The binder covers a largely hydrophobic face of tRNA 2-thiouridine synthesizing protein B from Desulfovibrionales, where a helix lies beside strands and their adjoining loops. It is a 92-residue minibinder that meets this surface with its second and fourth helices. All structures and binding effects described here are predicted by computation, not measured in a laboratory.

Target sequence: MLFFVNKPEEKVLERIALVGGDEDKALLLVGDAAVLGTAHWEEKLEDMDVEDIYVAKDAVDARNIELSDNCEVVDYAQMVDLLLGSDEKVVSL

Starting binder: SAEDLARLQELGANAENLSKEELKEVLAIFLPLFFGGAPVSPKEKSAAVRTAKNIRDVLAKKYGATYDPSGKDTPESIFNESLQVIRQAVKQ

Predicted complex (target, then binder):
Amino acid sequence: MLFFVNKPEEKVLERIALVGGDEDKALLLVGDAAVLGTAHWEEKLEDMDVEDIYVAKDAVDARNIELSDNCEVVDYAQMVDLLLGSDEKVVSL
Amino acid sequence: SAEDLARLQELGANAENLSKEELKEVLAIFLPLFFGGAPVSPKEKSAAVRTAKNIRDVLAKKYGATYDPSGKDTPESIFNESLQVIRQAVKQ
């Protein structure tokens, strides 16, 4: 299940856990949500069965964020491929 | 950019007949307009939102998708609803 996330809020993570349940999850983080890719959140996301974390390049560059090693930085063309190329459900939060 | 907005308006004018590649192009324009870090003038953003609403509504009618009519039309809700309809459209 792929989650499109634009808000950097812990309550959004709670919603992801509720909607995704025990399924493996991927996050696509844009805008201010890019901070969820930092080491601060790494353990929480692992506990929620988040196996893939994609972060918008322009969000990282604009915020001078140091991402944890398990994140992949993606441009807009790669984001379109993620959002349209998956057979998995896409949930916007 | 002014070029991206002009292209989105051109796509919006033909929203009923967009190809799968043009639907991908719509989404590729939406992402930086709604979630990008670059400044967008209020006038440019307002025009983009109106165009996105039109594209969403045309595609929803064509492909039988619905959205919650009691919800507010925000840039986020318009994007989210358009994404789901475009996903449905490109998979047919």

At the start, binder L31, F35 and F79 gather around target F4, while binder K24, L27, I86 and V90 surround target L84. Binder R87 hydrogen bonds to the backbone of target L83 and E88. Every substitution is made in the binder, and each candidate is built on and compared with the current lead, the best design so far.

## Candidate 1: F30->L

The F30->L form of the binder is predicted to grip the target far more tightly than the starting design. Neither side chain at this helix 2 position makes steady contact with the target. Elsewhere, binder K24 and L31 lose contact with target L84 and L83, respectively, and binder Q84 loses a hydrogen bond to the target backbone. The contacts do not explain the gain, though leucine may help the binder's own helices settle. This becomes the current lead.

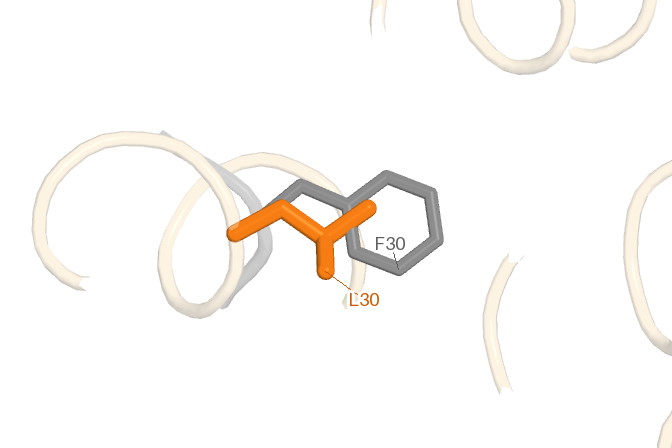
F30->L, with the old side chain gray and the new one orange; target residues, blue in close-ups, are too distant to be drawn here. Only one of the repeated predictions is pictured each time, with dashes for its possible hydrogen bonds; some don't hold up in repeat predictions, and the text doesn't count them.

## Candidate 2: L27->M

In terms of predicted binding, L27->M is neither a gain nor a loss. Both side chains reach from helix 2 to target V80 and L84, suggesting that either hydrophobic shape serves. Despite added contacts elsewhere, the lead keeps L27.

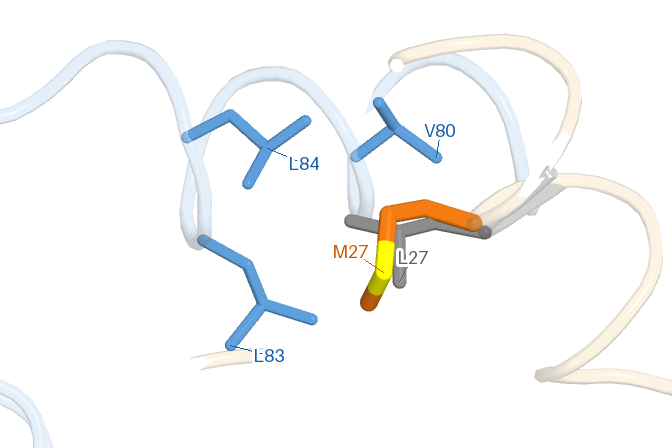
L27->M beside target V80, L83 and L84.

## Candidate 3: L31->F

Taken on its own, L31->F appears to strongly disfavor binding in the model. Leucine on helix 2 rests against target F4, Y76 and M79, and phenylalanine additionally reaches target V80 and L83. Touching more residues need not mean fitting better: the rigid ring may be too bulky for this site. Binder L31 stays.

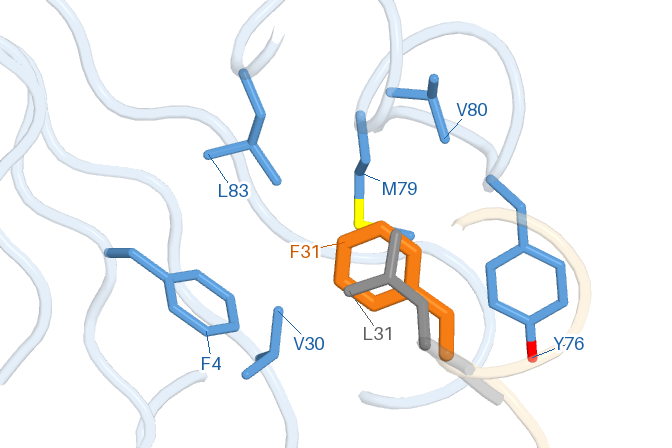
L31->F among target F4, V30, Y76, M79, V80 and L83.

## Candidate 4: R87->V

The R87->V form is expected to hold the target less tightly. Valine on helix 4 keeps the contact with target V90 and adds target L84, but arginine's hydrogen bonds to the backbone of target L83 and E88 disappear. Nonpolar contact apparently fails to replace them in this setting, and the substitution is dropped.

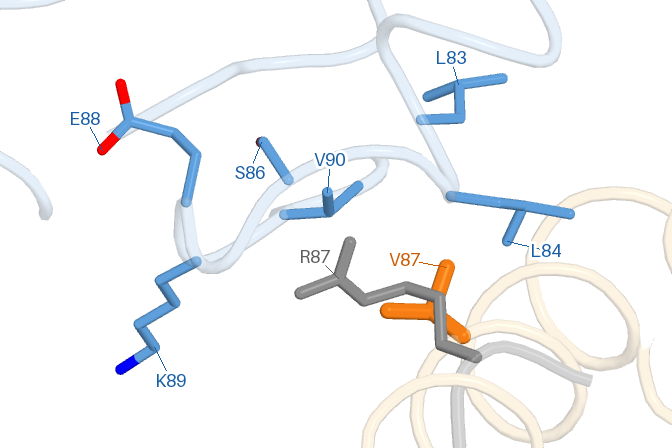
R87->V near target L83, L84, E88 and V90.

## Candidate 5: P32->L

For computed binding, P32->L is level with the current lead. Proline and leucine both lean on target Y76 from helix 2, so the larger hydrophobic group seems to offer little extra. The lead is unchanged.

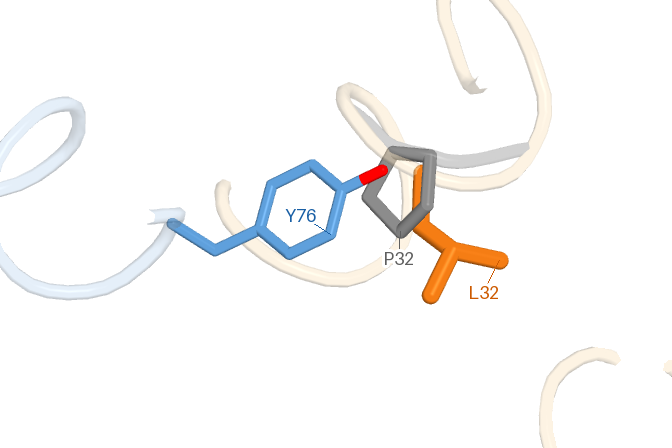
P32->L next to target Y76.

## Candidate 6: N80->I

By itself, N80->I is predicted to be binding-neutral. Asparagine on helix 4 touches and hydrogen bonds to target S92. Isoleucine gives up the bond, keeps the touch and reaches target F4, plausibly an even trade of polar for hydrophobic contact. It is not carried forward.

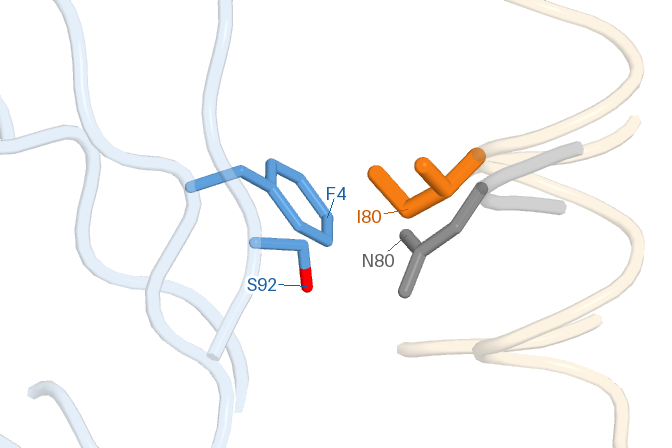
N80->I with target F4 and S92.

## Candidate 7: N80->L + I86->W + K91->Y

The N80->L + I86->W + K91->Y form is modelled as gripping less tightly. All three lie on helix 4. Binder L80 trades the hydrogen bond to target S92 for contact with target F4, and W86 only grazes target L84, against which isoleucine sits firmly. Binder K91 hardly reaches target S86, whereas Y91 lies against target L84, S86 and D87 and hydrogen bonds to the backbone of the first two. No single substitution can be blamed, and none is kept.

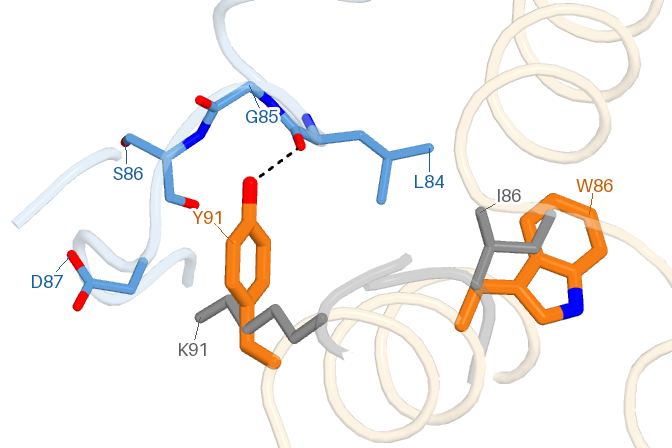
K91->Y and I86->W near target L84, G85, S86 and D87.

## Candidate 8: G37->E

In terms of predicted binding, G37->E is an improvement over the current lead. This loop glycine only brushes target D58. Glutamate lies against target D58, A59 and A62 and forms a salt bridge with target R63. The charge pair and added surface probably outweigh repulsion from the nearby aspartate. The new lead carries F30->L + G37->E.

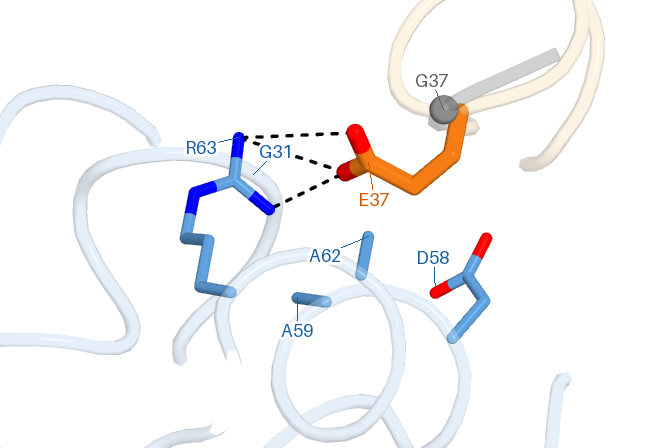
G37->E beside target D58, A59, A62 and R63.

## Candidate 9: E37->T + I86->Y + R87->S

Taken together, E37->T + I86->Y + R87->S appears to disfavor computed binding. In the loop, threonine retains only target A62 and loses the salt bridge. On helix 4, tyrosine scarcely meets target L84, and serine lacks arginine's hydrogen bonds to the target backbone. Any of these losses could contribute, and the lead stands.

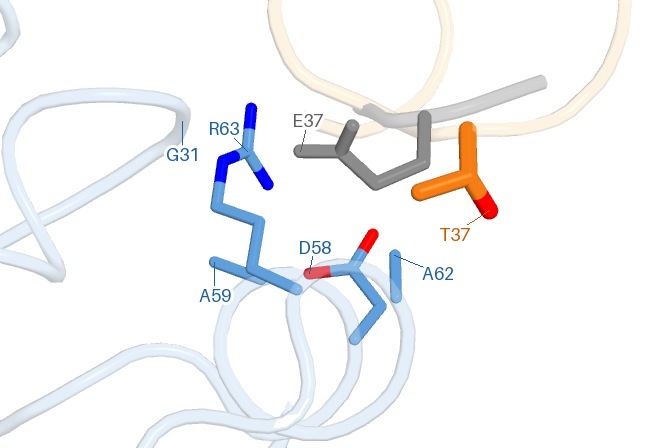
E37->T beside target D58, A59, A62 and R63.

## Candidate 10: E3->A

The E3->A form is predicted to grip about as tightly as the current lead. This helix 1 position has no lasting target contact with either side chain, which fits its indifference to losing a charge. Binder E3 remains.

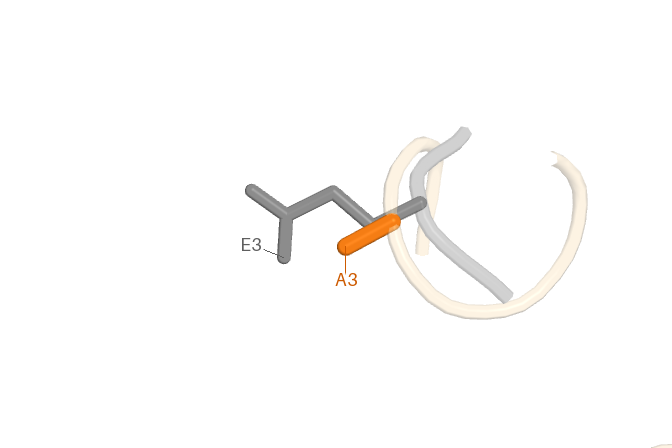
E3->A, with no target residue close enough to draw.

## Candidate 11: P32->K

In modelled binding, P32->K is neither a gain nor a loss. Lysine meets target Y76 just as proline and leucine do, suggesting a contact that tolerates quite different side chains. The lead is unchanged.

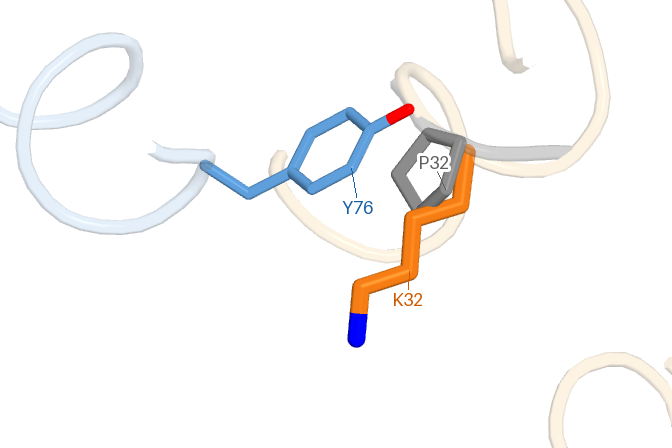
P32->K next to target Y76.

## Candidate 12: V90->Q

On its own, V90->Q appears binding-neutral in the prediction. Near the end of helix 4, both valine and glutamine rest on target L84, the latter perhaps through its methylene groups. The binder keeps valine.

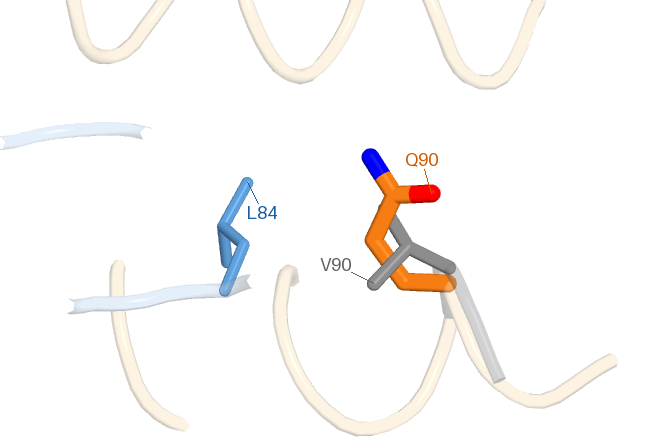
Binder V90->Q next to target L84.

## Candidate 13: L83->M

The L83->M form is expected to hold the target about as tightly as the current lead. This helix 4 side chain shifts its contact from target L83 to target V90, and binder Q84 regains a hydrogen bond to that valine's backbone. One hydrophobic contact seems to replace another, and the substitution is not kept.

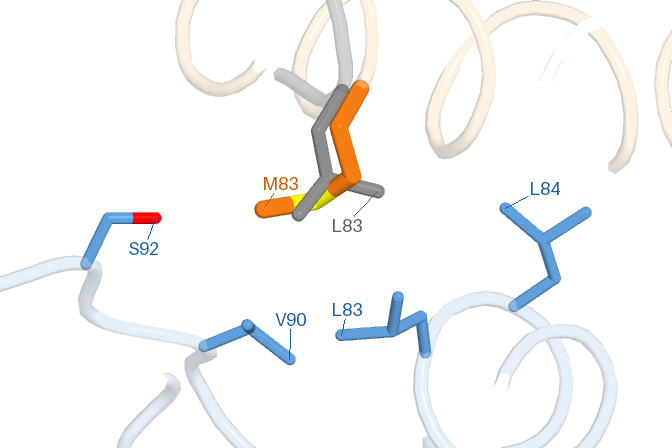
Binder L83->M among target L83, L84, V90 and S92.

## Candidate 14: K24->R + P32->K + I86->L

For predicted binding, K24->R + P32->K + I86->L is an improvement over the current lead. On helix 2, binder K24 touches only target V80, while arginine also reaches target L84 and forms a salt bridge with target D81. Binder K32 keeps the contact with target Y76, and L86 on helix 4 has less contact with target L84 than isoleucine does.

The salt bridge is a plausible cause, especially as P32->K alone is neutral, but no candidate isolates K24->R. All three substitutions enter the lead.

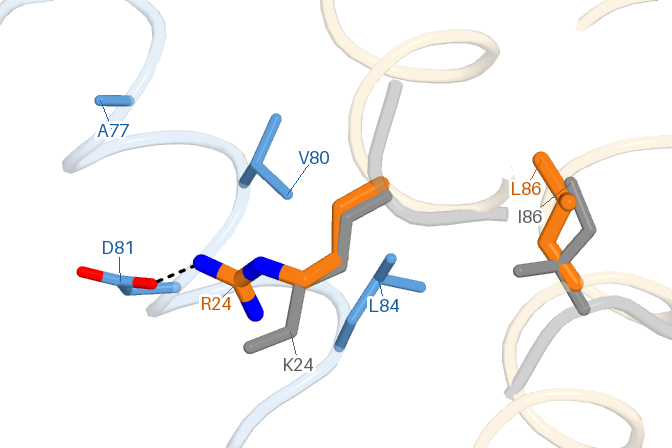
K24->R and I86->L with target A77, V80, D81 and L84.

## Candidate 15: S77->E

Taken alone, S77->E appears neutral for computed binding. Neither residue at this helix 4 position steadily engages the target, so the added charge presumably finds no partner there. Binder S77 stays.

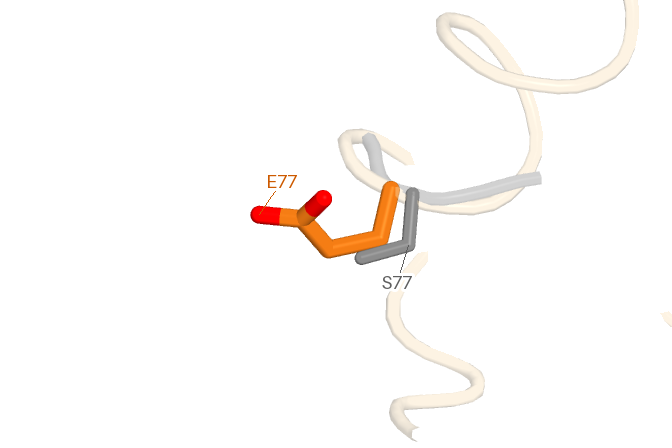
S77->E, with no target residue close enough to draw.

## Candidate 16: Q9->K + S82->L + R87->V

The Q9->K + S82->L + R87->V form is predicted to grip about as tightly as the current lead. Binder positions 9 (helix 1) and 82 (helix 4) make no stable target contact before or after. Binder V87 loses arginine's hydrogen bonds and only skims target L83 and L84. Since R87->V alone is unfavorable in an earlier lead, its companions or the intervening substitutions may compensate, but the contacts do not show how. The set is not adopted.

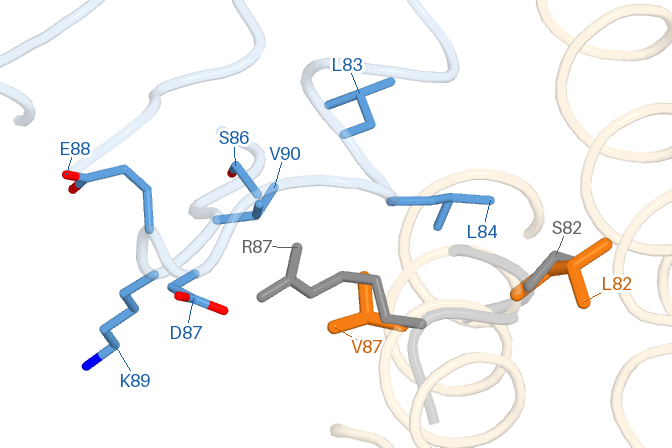
R87->V and S82->L with target L83, L84, E88 and V90.

## The resulting design

The best design overall is candidate 14, carrying K24->R + F30->L + P32->K + G37->E + I86->L. It is predicted to bind far better than the start, and its interface is modelled with confidence.

Final binder: SAEDLARLQELGANAENLSKEELREVLAILLKLFFGEAPVSPKEKSAAVRTAKNIRDVLAKKYGATYDPSGKDTPESIFNESLQVLRQAVKQ

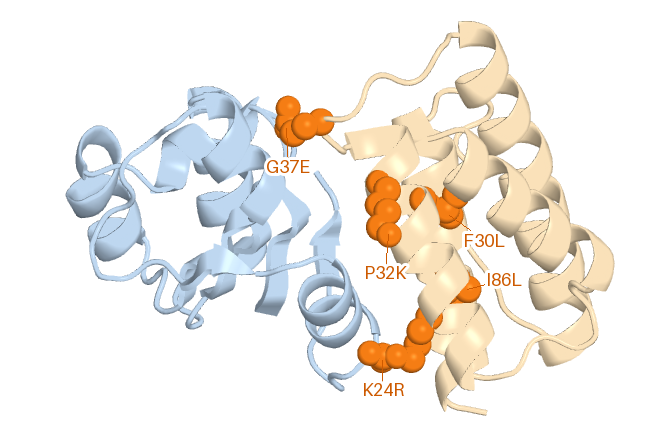
The whole final complex, with the target pale blue, the binder pale orange and side chains that differ from the start as orange spheres.

The predictions favor a hydrophobic center: binder L31, F35 and F79 around target F4, and binder L27, L83 and V90 along the target helix bearing V80, L83 and L84. Leucine is strongly preferred to phenylalanine at binder position 31, and also at position 30, although that residue has no steady target contact.

Around this center, they favor long, charged side chains with partners: binder E37 facing target R63, binder R87 bonding to the target backbone and, less certainly, binder R24 facing target D81. Binder positions 27 and 83 accept methionine, while 32, 80 and 90 tolerate both the polar and nonpolar residues tried. The predictions argue against an aromatic ring at binder position 31 and against shortening R87 without other changes. Large aromatics at binder position 86 also deserve caution, since they lose most contact with target L84, though both appear only alongside other substitutions.